# Meeting a Lysine-Rich Helix: Redesigning an Antibody Fv Against a DUF2058 Protein

The target is a DUF2058 family protein from Moraxellaceae, and its site poses a mixed chemical problem. One helix offers long polar and positively charged side chains, while nearby loops and strands offer small greasy patches. A binder must answer charge with charge in one place and cover modest hydrophobic surface in another. Everything below, structures and outcomes alike, comes from a structure prediction model and has not been tested by experiment.

Target sequence: CIRDRASIIQMIKQHKIVDFAGDVAYQFIDENKIKKVYLSQQVYNALVTGSLVIAKDQDQYAYLPKALAEKIDQKMKGFILINNAEKNEQTTDEEDPYAVYVIPDDLMW

Starting binder, VH and VL: VH: QVQLQESGPGLVKPSETLSLTCTVSGYSITSEAFWNWIRQPFGKGLEWMGYIDDNGITNFNPSLKNRVTISRDTSKNQFSLKLSSVTAADTAVYYCARSRGATSFDYWGQGTTVTVSS VL: DIQMTQSPSSLSASVGDRVTITCRASQDIHKYVNWYQQKPGKAPKLLIYYTNFLRSGVPSRFSGSGSGTDYTFTISSLQPEDIATYFCQQGYDSPDTFGGGTKLEIK

Predicted complex (target, then binder):
């Protein structure tokens, strides 16, 4: 629905983290390719713990709180790259084979 | 750096319209951001009144019951507040503020006092 | 509307003291709490956003924590220049709402 997409875009714009740039490298997967961004320590830590996740709005990355990302995913798929919270919080003795894959086998870097 | 400054009359008669303008420098109001009006009655808490964003989309506090209009003049890099049918309860310091990141208000004007008095 | 209940409403402490201010939201705000300092006659100044992200240039003695409905703001060692009124604000749902403020004074 056009209204739902416009509402989601406005929600991302209002709630995304904006003071994210820094010197800490963070790598993630976008369309089976490894991407690299440079973040502040605060944002890096939040991505690693999963309290923030990465969204893609057109050709730009945004860093959203997990709760907002979950709400967006329920309304419309395609904005949230990977929910890193579960992957980063826990790799216990019982790894779920159906969990989101960390890195595709076909990446060259 | 980003600066905001309110201007407008400090005294408004009851039932008339309060009108204020915020002049923004160091950042274009058409760059990604939300441009807000927030007021504070003397010795009291802060009340968000509404915003106009970089695309001209507005959102207003329902508690103000459609008395609020927010508009902009992109050629002057300004945005403005009109509050209709004012009463003594509308006496406050009025701030303009930019919001970004987690809906936080990161830059504020100095505030302008508006008194509603007959 | 999400109500923000801030406590205490006023607080008196000595230089060097640890000061804690709390905000409770009427519903889960998912860490969307921001903290402001307002000195007399001045506009509020953003110190902390999204619970615990310290704004650039804000001294490290200021910190925030919390989750769900319960959030705290802490000054680890009170300085004379920290005399102000402090506000929390939720940014989770419209309309944005503020706590009632905490007036901090030096004994």
């Amino acid at each position: 629905c056009i209204r739902d997409r416009a509402s989601i875009i406005q929600m991302i714009k209002q709630h995304k983290i904006v003071d994210f740039a820094g010197d800490v490298a963070y790598q993630f997967i976008d369309e089976n390719k490894i991407k690299k961004v440079y973040l502040s320590q605060q944002v890096y830590n939040a991505l690693v713990t999963g309290s923030l996740v990465i969204a893609k709005d057109q050709d730009q990355y945004a860093y959203l709180p997990k709760a907002l990302a979950e709400k967006i995913d329920q309304k419309m798929k395609g904005f949230i790259l990977i929910n890193n919270a579960e992957k980063n919080e826990q790799t216990t003795d019982e790894e779920d084979p159906y969990a989101v894959y960390v890195i595709p086998d076909d990446l060259m870097w | 750096q980003v600066q905001l400054q309110e201007s407008g009359p400090g005294l408004v008669k009851p039932s008339e319209t309060l009108s204020l303008t915020c002049t923004v420098s160091g950042y274009s109001i058409t760059s990604e951001a939300f441009w807000n009006w927030i007021r504070q009655p003397f010795g009291k808490g802060l009340e968000w009144m509404g915003y106009i964003d970089d695309n001209g989309i507005t959102n207003f506090n329902p508690s103000l019951k459609n008395r609020v209009t927010i508009s902009r003049d992109t050629s002057k890099n300004q945005f403005s507040l009109k509050l209709s049918s004012v009463t003594a309860a509308d006496t406050a310091v009025y701030y303009c503020a930019r919001s970004r990141g987690a809906t936080s208000f990161d830059y504020w004007g100095q505030g302008t006092t508006v008194t509603v008095s007959s | 509307d999400i109500q923000m209940t801030q406590s205490p409403s006023s607080l008196s402490a000595s230089v060097g003291d640890r000061v804690t201010i709390t905000c409770r939201a009427s519903q889960d705000i998912h860490k969307y709490v921001n903290w402001y300092q307002q000195k007399p006659g001045k506009a509020p100044k953003l110190l902390i956003y999204y619970t615990n992200f310290l704004r650039s240039g804000v001294p490290s003695r200021f910190s925030g924590s919390g989750s769900g409905t319960d959030y705290t703001f802490t000054i680890s060692s009170l300085q004379p220049e920290d005399i102000a009124t402090y506000f929390c604000q939720q940014g989770y749902d419209s309309p944005d709402t503020f706590g009632g403020g905490t007036k901090l004074e030096i004994k």

Residues are numbered sequentially along each chain. In the starting model, VH faces the target's helix: E32, D53 and D54 pair with the lysines K13 and K16, and F34 lies against Q10, K13 and Q14. VL covers the greasier side, with Y32, Y50 and F53 near I17, V43, L52 and P65. Each design below is compared with the reference, the best design so far.

## 1. VH F34→L with VL N52→Y

F34, in CDR-H1, covers the target's Q10, K13 and Q14. N52, in CDR-L2, only grazes Q42. The substitutions trade an aromatic ring for a smaller aliphatic chain and a small polar residue for a large aromatic one.

In simulations of the complex, the double variant is predicted to bind less favorably than the reference, which stays unchanged. L34 keeps only Q14, while Y52 finds the target's W109. VL G91 also loses its backbone hydrogen bond to H15. The shrunken contact at position 34 may contribute, but the two substitutions cannot be separated here.

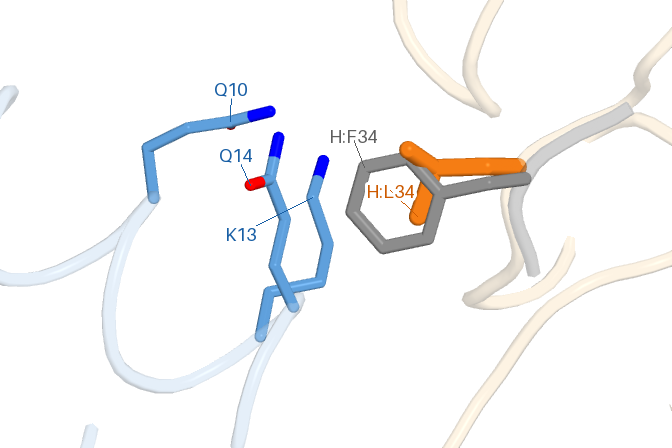
VH F34→L beside the target's Q10, K13 and Q14, with the old side chain in gray, the new one in orange and the target residues in blue. Throughout, dashed lines are the polar contacts of just the one model drawn; a bond that most other predictions lack is treated as absent in the text.

## 2. VH Y51→K

Y51, in CDR-H2, lightly touches the target's Q10 and Q14. Lysine replaces its aromatic ring with a flexible, positively charged chain.

Our model estimated that Y51→K diminished binding, so Y51 stays. K51 keeps only a glancing contact with Q14. A likely reason is the loss of the broad aromatic surface.

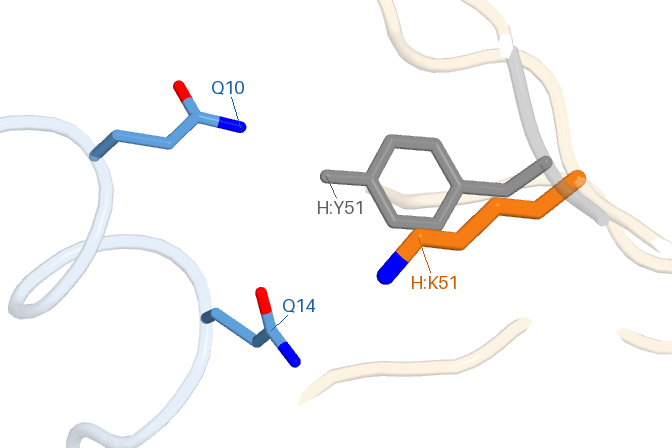
VH Y51→K near the target's Q10 and Q14.

## 3. VL L54→H

L54, in CDR-L2, holds the target's Q42 through a hydrogen bond from its own backbone. Histidine brings a polar ring in place of a greasy side chain.

If you make L54→H in this binder, predicted binding stays about where it was, and the reference keeps L54. H54 makes the same backbone hydrogen bond to Q42. That probably explains the small effect: the contact doesn't depend on the side chain.

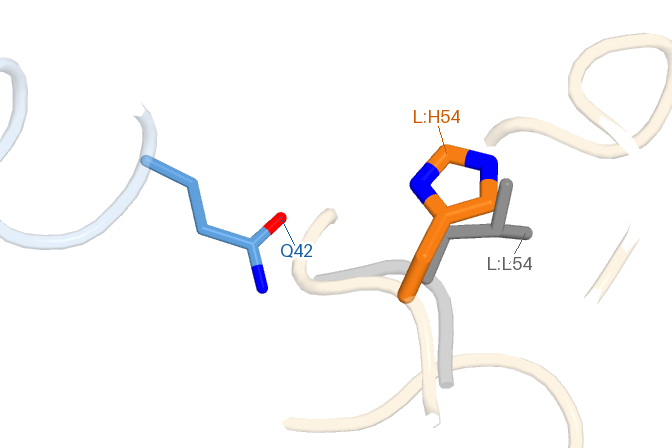
VL L54→H near the target's Q42.

## 4. VH D53→T with VL Y92→S

D53, in CDR-H2, hydrogen-bonds to the target's Q10 and forms a salt bridge with K13. Y92, in CDR-L3, sits lightly against H15 and K71. Threonine removes a negative charge, and serine removes an aromatic ring.

Against the reference, this pair likely loses on binding by a wide margin, and neither change is kept. The model finds no dependable placement for the variant, so its new contacts can't be read. Losing the charge opposite K13 is a plausible cause, though Y92→S may share the blame.

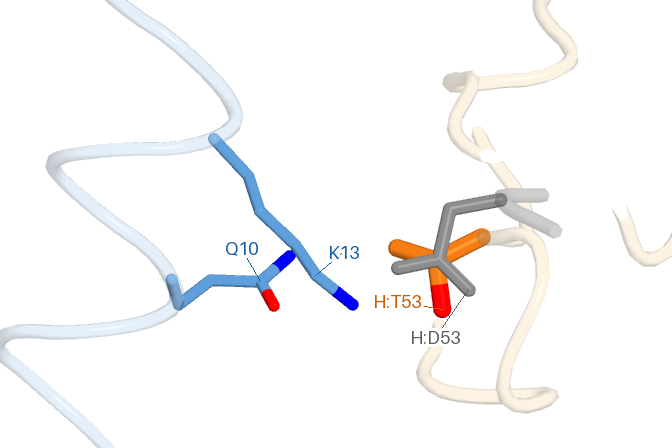
VH D53→T near the target's Q10 and K13.

## 5. VH S99→I with VH A102→S

Both positions are in CDR-H3. S99 has no steady contact with the target, while A102 pairs backbone to backbone with K16. One substitution adds a greasy side chain and the other a small hydroxyl.

With both applied, binding to the target is presumably enhanced, and I99 and S102 join the reference. I99 lightly touches Q14. S102 now pairs through its backbone with both Q14 and K16, and its side chain hydrogen-bonds to the K16 backbone. The added hydroxyl may help, but the pair was tested together. Elsewhere, T103 gains H15 and VL Y49 gains I17, while F53 gives up I17 and G91 its hydrogen bond to H15.

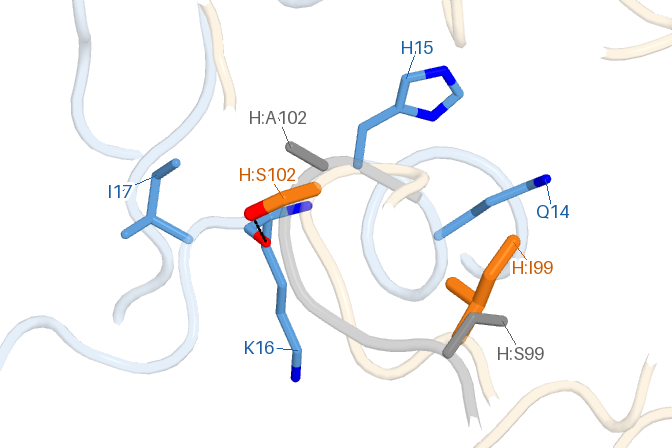
VH S99→I and A102→S near the target's Q14, H15, K16 and I17.

## 6. VL H30→W

H30, in CDR-L1, rests against the target's A67. Tryptophan offers a much larger aromatic surface.

If this binder is edited by H30→W, it is predicted to bind the target about as strongly, and H30 remains in the reference. W30 still meets A67, and nearby Y92 gains a hydrogen bond to K71. Alanine is small, so it probably gives the larger ring little extra to hold.

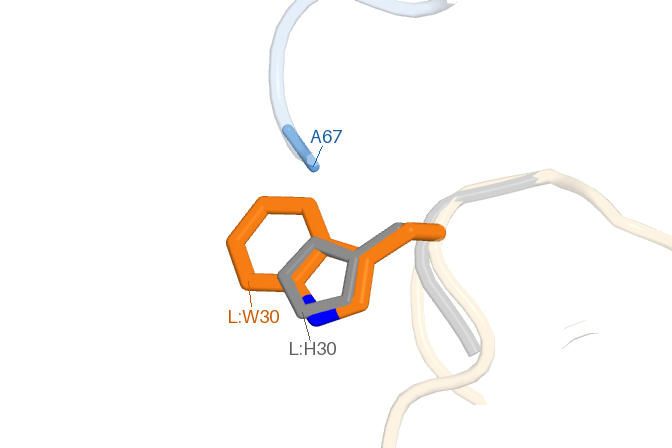
VL H30→W against the target's A67.

## 7. VH I99→D

I99, carried in the reference since design 5, lightly touches the target's Q14. Aspartate is shorter, polar and negatively charged.

In simulations of the complex, the I99→D variant is predicted to bind less favorably than the reference, so I99 stays. D99 has no steady contact with the target. Neighboring T103 gains a side-chain hydrogen bond to the Q14 backbone but no longer packs against Q14 or H15. The loss of a greasy side chain probably matters here.

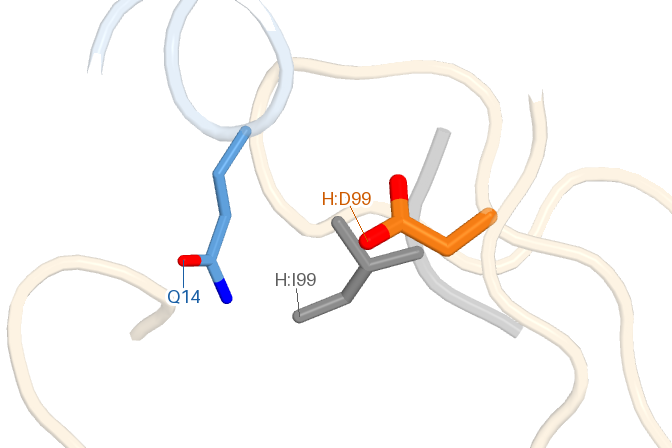
VH I99→D near the target's Q14.

## 8. VH N55→W

N55, in CDR-H2, just brushes the target's K13. Tryptophan is far bulkier and mostly hydrophobic.

Our model estimated that N55→W diminished binding, and N55 is retained. W55 does find new surface on I9 and Q10, but D53 loses its salt bridge with K13. The extra aromatic contact seems not to repay the lost charge pairing.

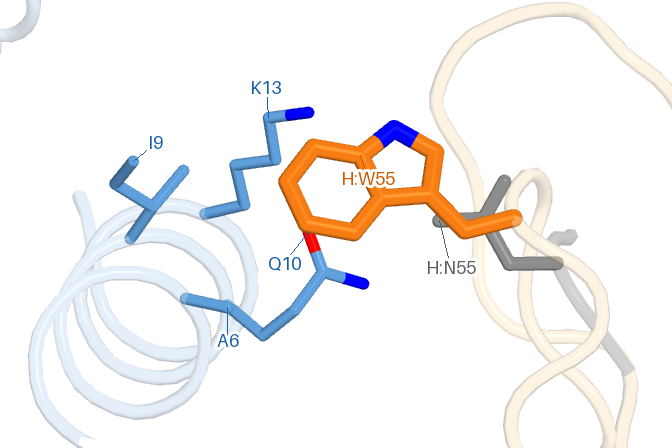
VH N55→W near the target's A6, I9, Q10 and K13.

## 9. VH F34→G with VH I99→E

F34 still covers the target's Q10, K13 and Q14, and I99 lightly touches Q14. Glycine removes the whole side chain at 34, while glutamate puts a negative charge at 99.

If you make both substitutions, predicted binding goes down sharply, and the reference keeps F34 and I99. The model gives no trustworthy arrangement of the new residues. Stripping away the ring at 34 is a reasonable suspect, but the glutamate can't be cleared.

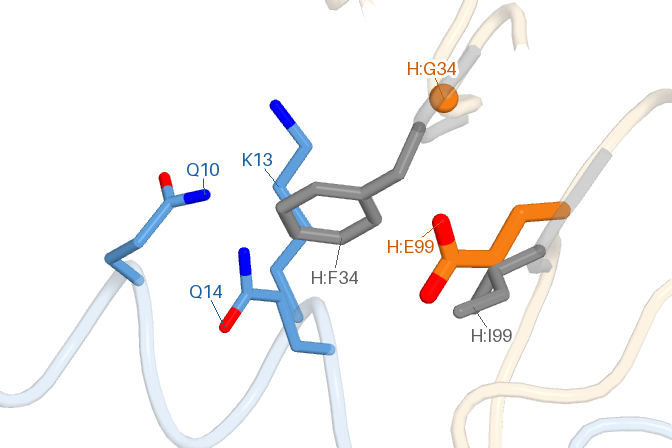
VH F34→G and I99→E near the target's Q10, K13 and Q14.

## 10. VH T103→R with VL G91→A

T103, in CDR-H3, pairs by backbone with the target's Q14 and packs against Q14 and H15. G91, in CDR-L3, lightly meets H15. Arginine is long and positively charged, while alanine adds only a methyl group.

Against the reference, the pair likely wins on binding, so R103 and A91 are carried forward. R103 keeps the backbone pairing and the H15 contact, and A91 meets H15 as lightly as glycine did. F53 gains A46, while S102 loses its side-chain hydrogen bond to the K16 backbone. These mixed changes don't clearly explain the gain.

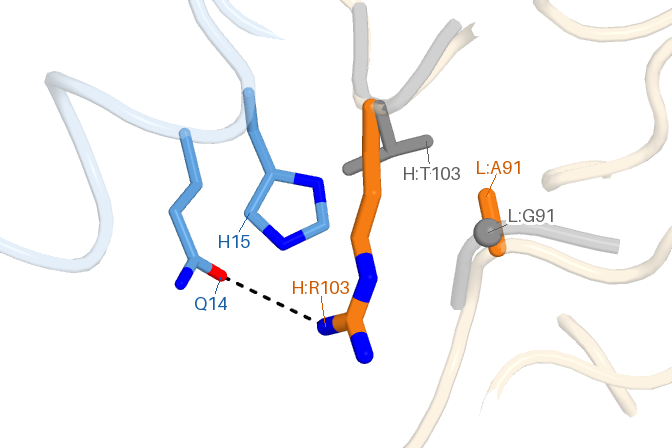
VH T103→R and VL G91→A near the target's Q14 and H15.

## 11. VH F34→I with VL L54→V

F34 spans the target's Q10, K13 and Q14, and L54 supplies its backbone hydrogen bond to Q42. Both replacements are smaller, branched aliphatic residues.

With both applied, binding to the target is presumably maintained, and the reference stays as it was. I34 retains only Q14, while V54 preserves the bond to Q42. The narrower contact at 34 carries no visible penalty in this pairing, and the contacts don't say why.

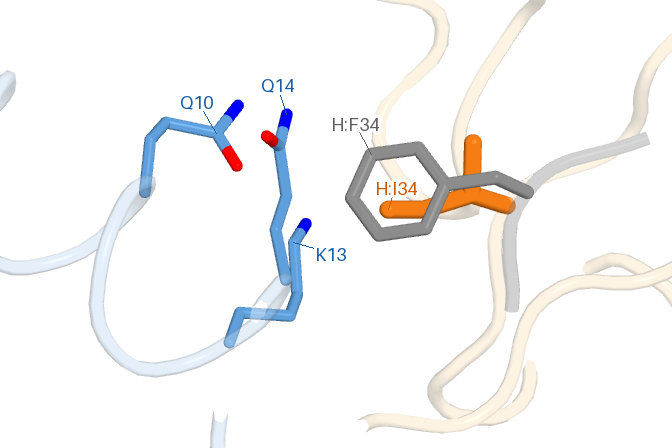
VH F34→I near the target's Q10, K13 and Q14.

## 12. VH Y51→L with VH R103→L

In the current reference, Y51 hydrogen-bonds to the target's Q14. R103 pairs by backbone with Q14 and packs against H15. Two leucines replace both polar-capable side chains with purely greasy ones.

If this binder is edited this way, it is predicted to bind the target far less strongly, so Y51 and R103 stay. No reliable pose emerges for either leucine. Leucine can't replace the Y51 side chain's hydrogen bonding, which may be part of the problem.

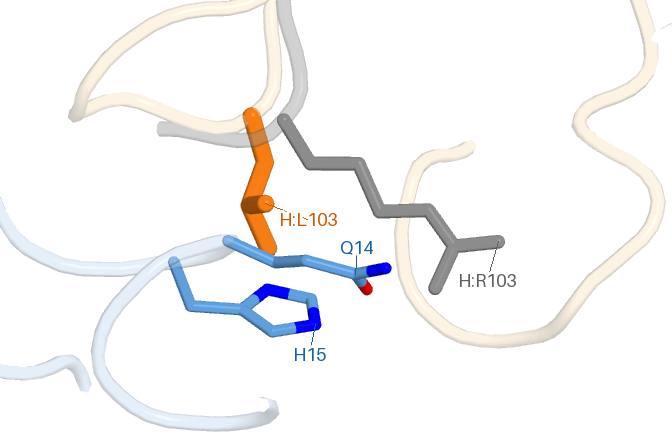
VH R103→L, laid onto the earlier design's pose, near the target's Q14 and H15.

## 13. VH S102→I with VL Y49→L

S102 pairs by backbone with the target's Q14 and K16. Y49, a VL framework residue, packs against I17. The substitutions add greasy bulk at 102 and remove an aromatic ring at 49.

In simulations of the complex, this variant is predicted to bind much less favorably than the reference, which keeps S102 and Y49. Yet I102 keeps both backbone pairings and reaches H15, K16, I17 and P65, and F53 gains I17. Only L49 visibly weakens, with a slight touch on I17. The contacts don't account for so large a loss.

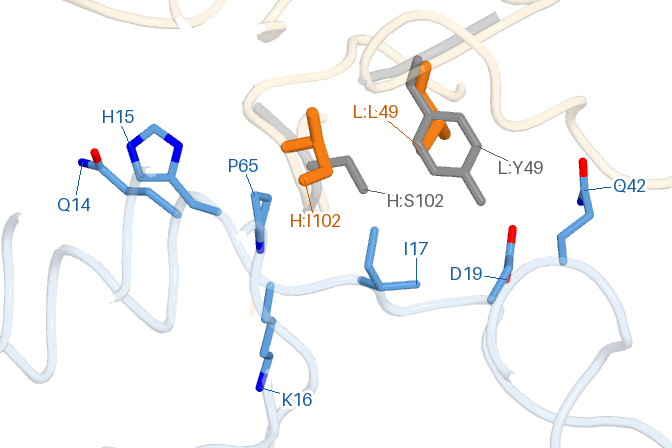
VH S102→I and VL Y49→L near the target's Q14, H15, K16, I17, D19, Q42 and P65.

## 14. VH F34→L with VH R103→G

F34 covers the target's Q10, K13 and Q14, and R103 packs against H15 while pairing by backbone with Q14. Leucine narrows the first side chain, and glycine erases the second.

Our model estimated that the pair diminished binding, so F34 and R103 remain. L34 holds only Q14. G103 keeps the backbone pairing but loses H15, as expected without a side chain. Either change could contribute.

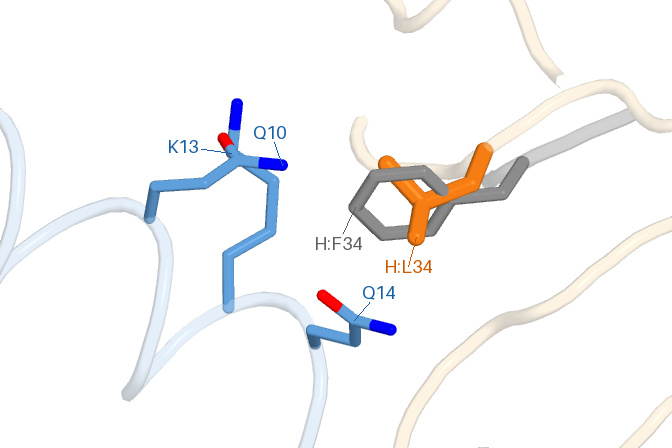
VH F34→L near the target's Q10, K13 and Q14.

## 15. VL Y32→L

Y32, in CDR-L1, packs against the target's H15, P65 and A67, and its side chain hydrogen-bonds to the L68 backbone. Leucine is smaller and can't make that bond.

If you make Y32→L in this binder, predicted binding goes up, and L32 enters the reference. L32 itself keeps only P65. Around it, VH R100 gains V18, R103 gains Q14, and the VL Y50 side chain hydrogen-bonds to the S51 backbone. Perhaps the smaller residue lets its neighbors settle better.

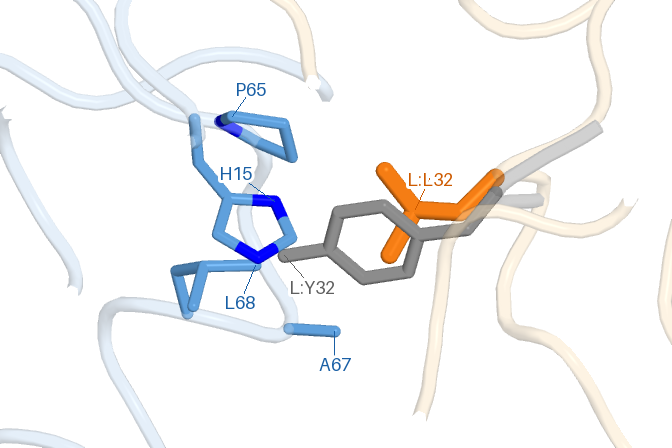
VL Y32→L near the target's H15, P65, A67 and L68.

## The final design

The last reference is the best overall, predicted to bind far better than the start. It carries VH S99→I, A102→S and T103→R, and VL G91→A and Y32→L.

Final binder, VH and VL: VH: QVQLQESGPGLVKPSETLSLTCTVSGYSITSEAFWNWIRQPFGKGLEWMGYIDDNGITNFNPSLKNRVTISRDTSKNQFSLKLSSVTAADTAVYYCARIRGSRSFDYWGQGTTVTVSS VL: DIQMTQSPSSLSASVGDRVTITCRASQDIHKLVNWYQQKPGKAPKLLIYYTNFLRSGVPSRFSGSGSGTDYTFTISSLQPEDIATYFCQQAYDSPDTFGGGTKLEIK

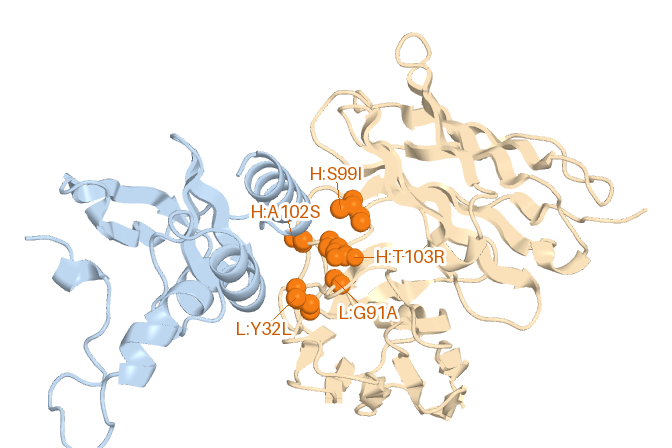
The whole final complex, with the target in pale blue, the binder in pale orange and the side chains that differ from the start as orange spheres.

## What this target wants from a binder

The predictions favor acidic side chains in VH facing the target's K13 and K16. E32, D53 and D54 fill that role in the final model. Losing the D53 charge, or its salt bridge, accompanies weaker predictions, although one of those designs also changed Y92.

At VH 34, an aromatic residue is the safer choice. Leucine and glycine appear only in losing pairs, but isoleucine holds level alongside VL L54→V, so phenylalanine isn't strictly required. At VH 51, keep tyrosine: lysine alone lowers predicted binding, and leucine falls in a losing pair.

In CDR-H3, the predictions favor a greasy residue at 99, where aspartate alone does worse. They also favor a small serine at 102 and a long arginine at 103, though each arrived with a partner and its own share is uncertain.

On VL, a compact leucine at 32 suits the surface near P65. Positions 30 and 54 tolerate change, the latter probably because its backbone makes the contact. Y50 and F53 cover the hydrophobic patch in the final model, but neither was varied.

Avoid trading charge pairs for bulk, and don't assume that more contacts mean a better predicted binder: VH N55→W gained surface and VL Y32→L gave it up, yet the predictions favor the second.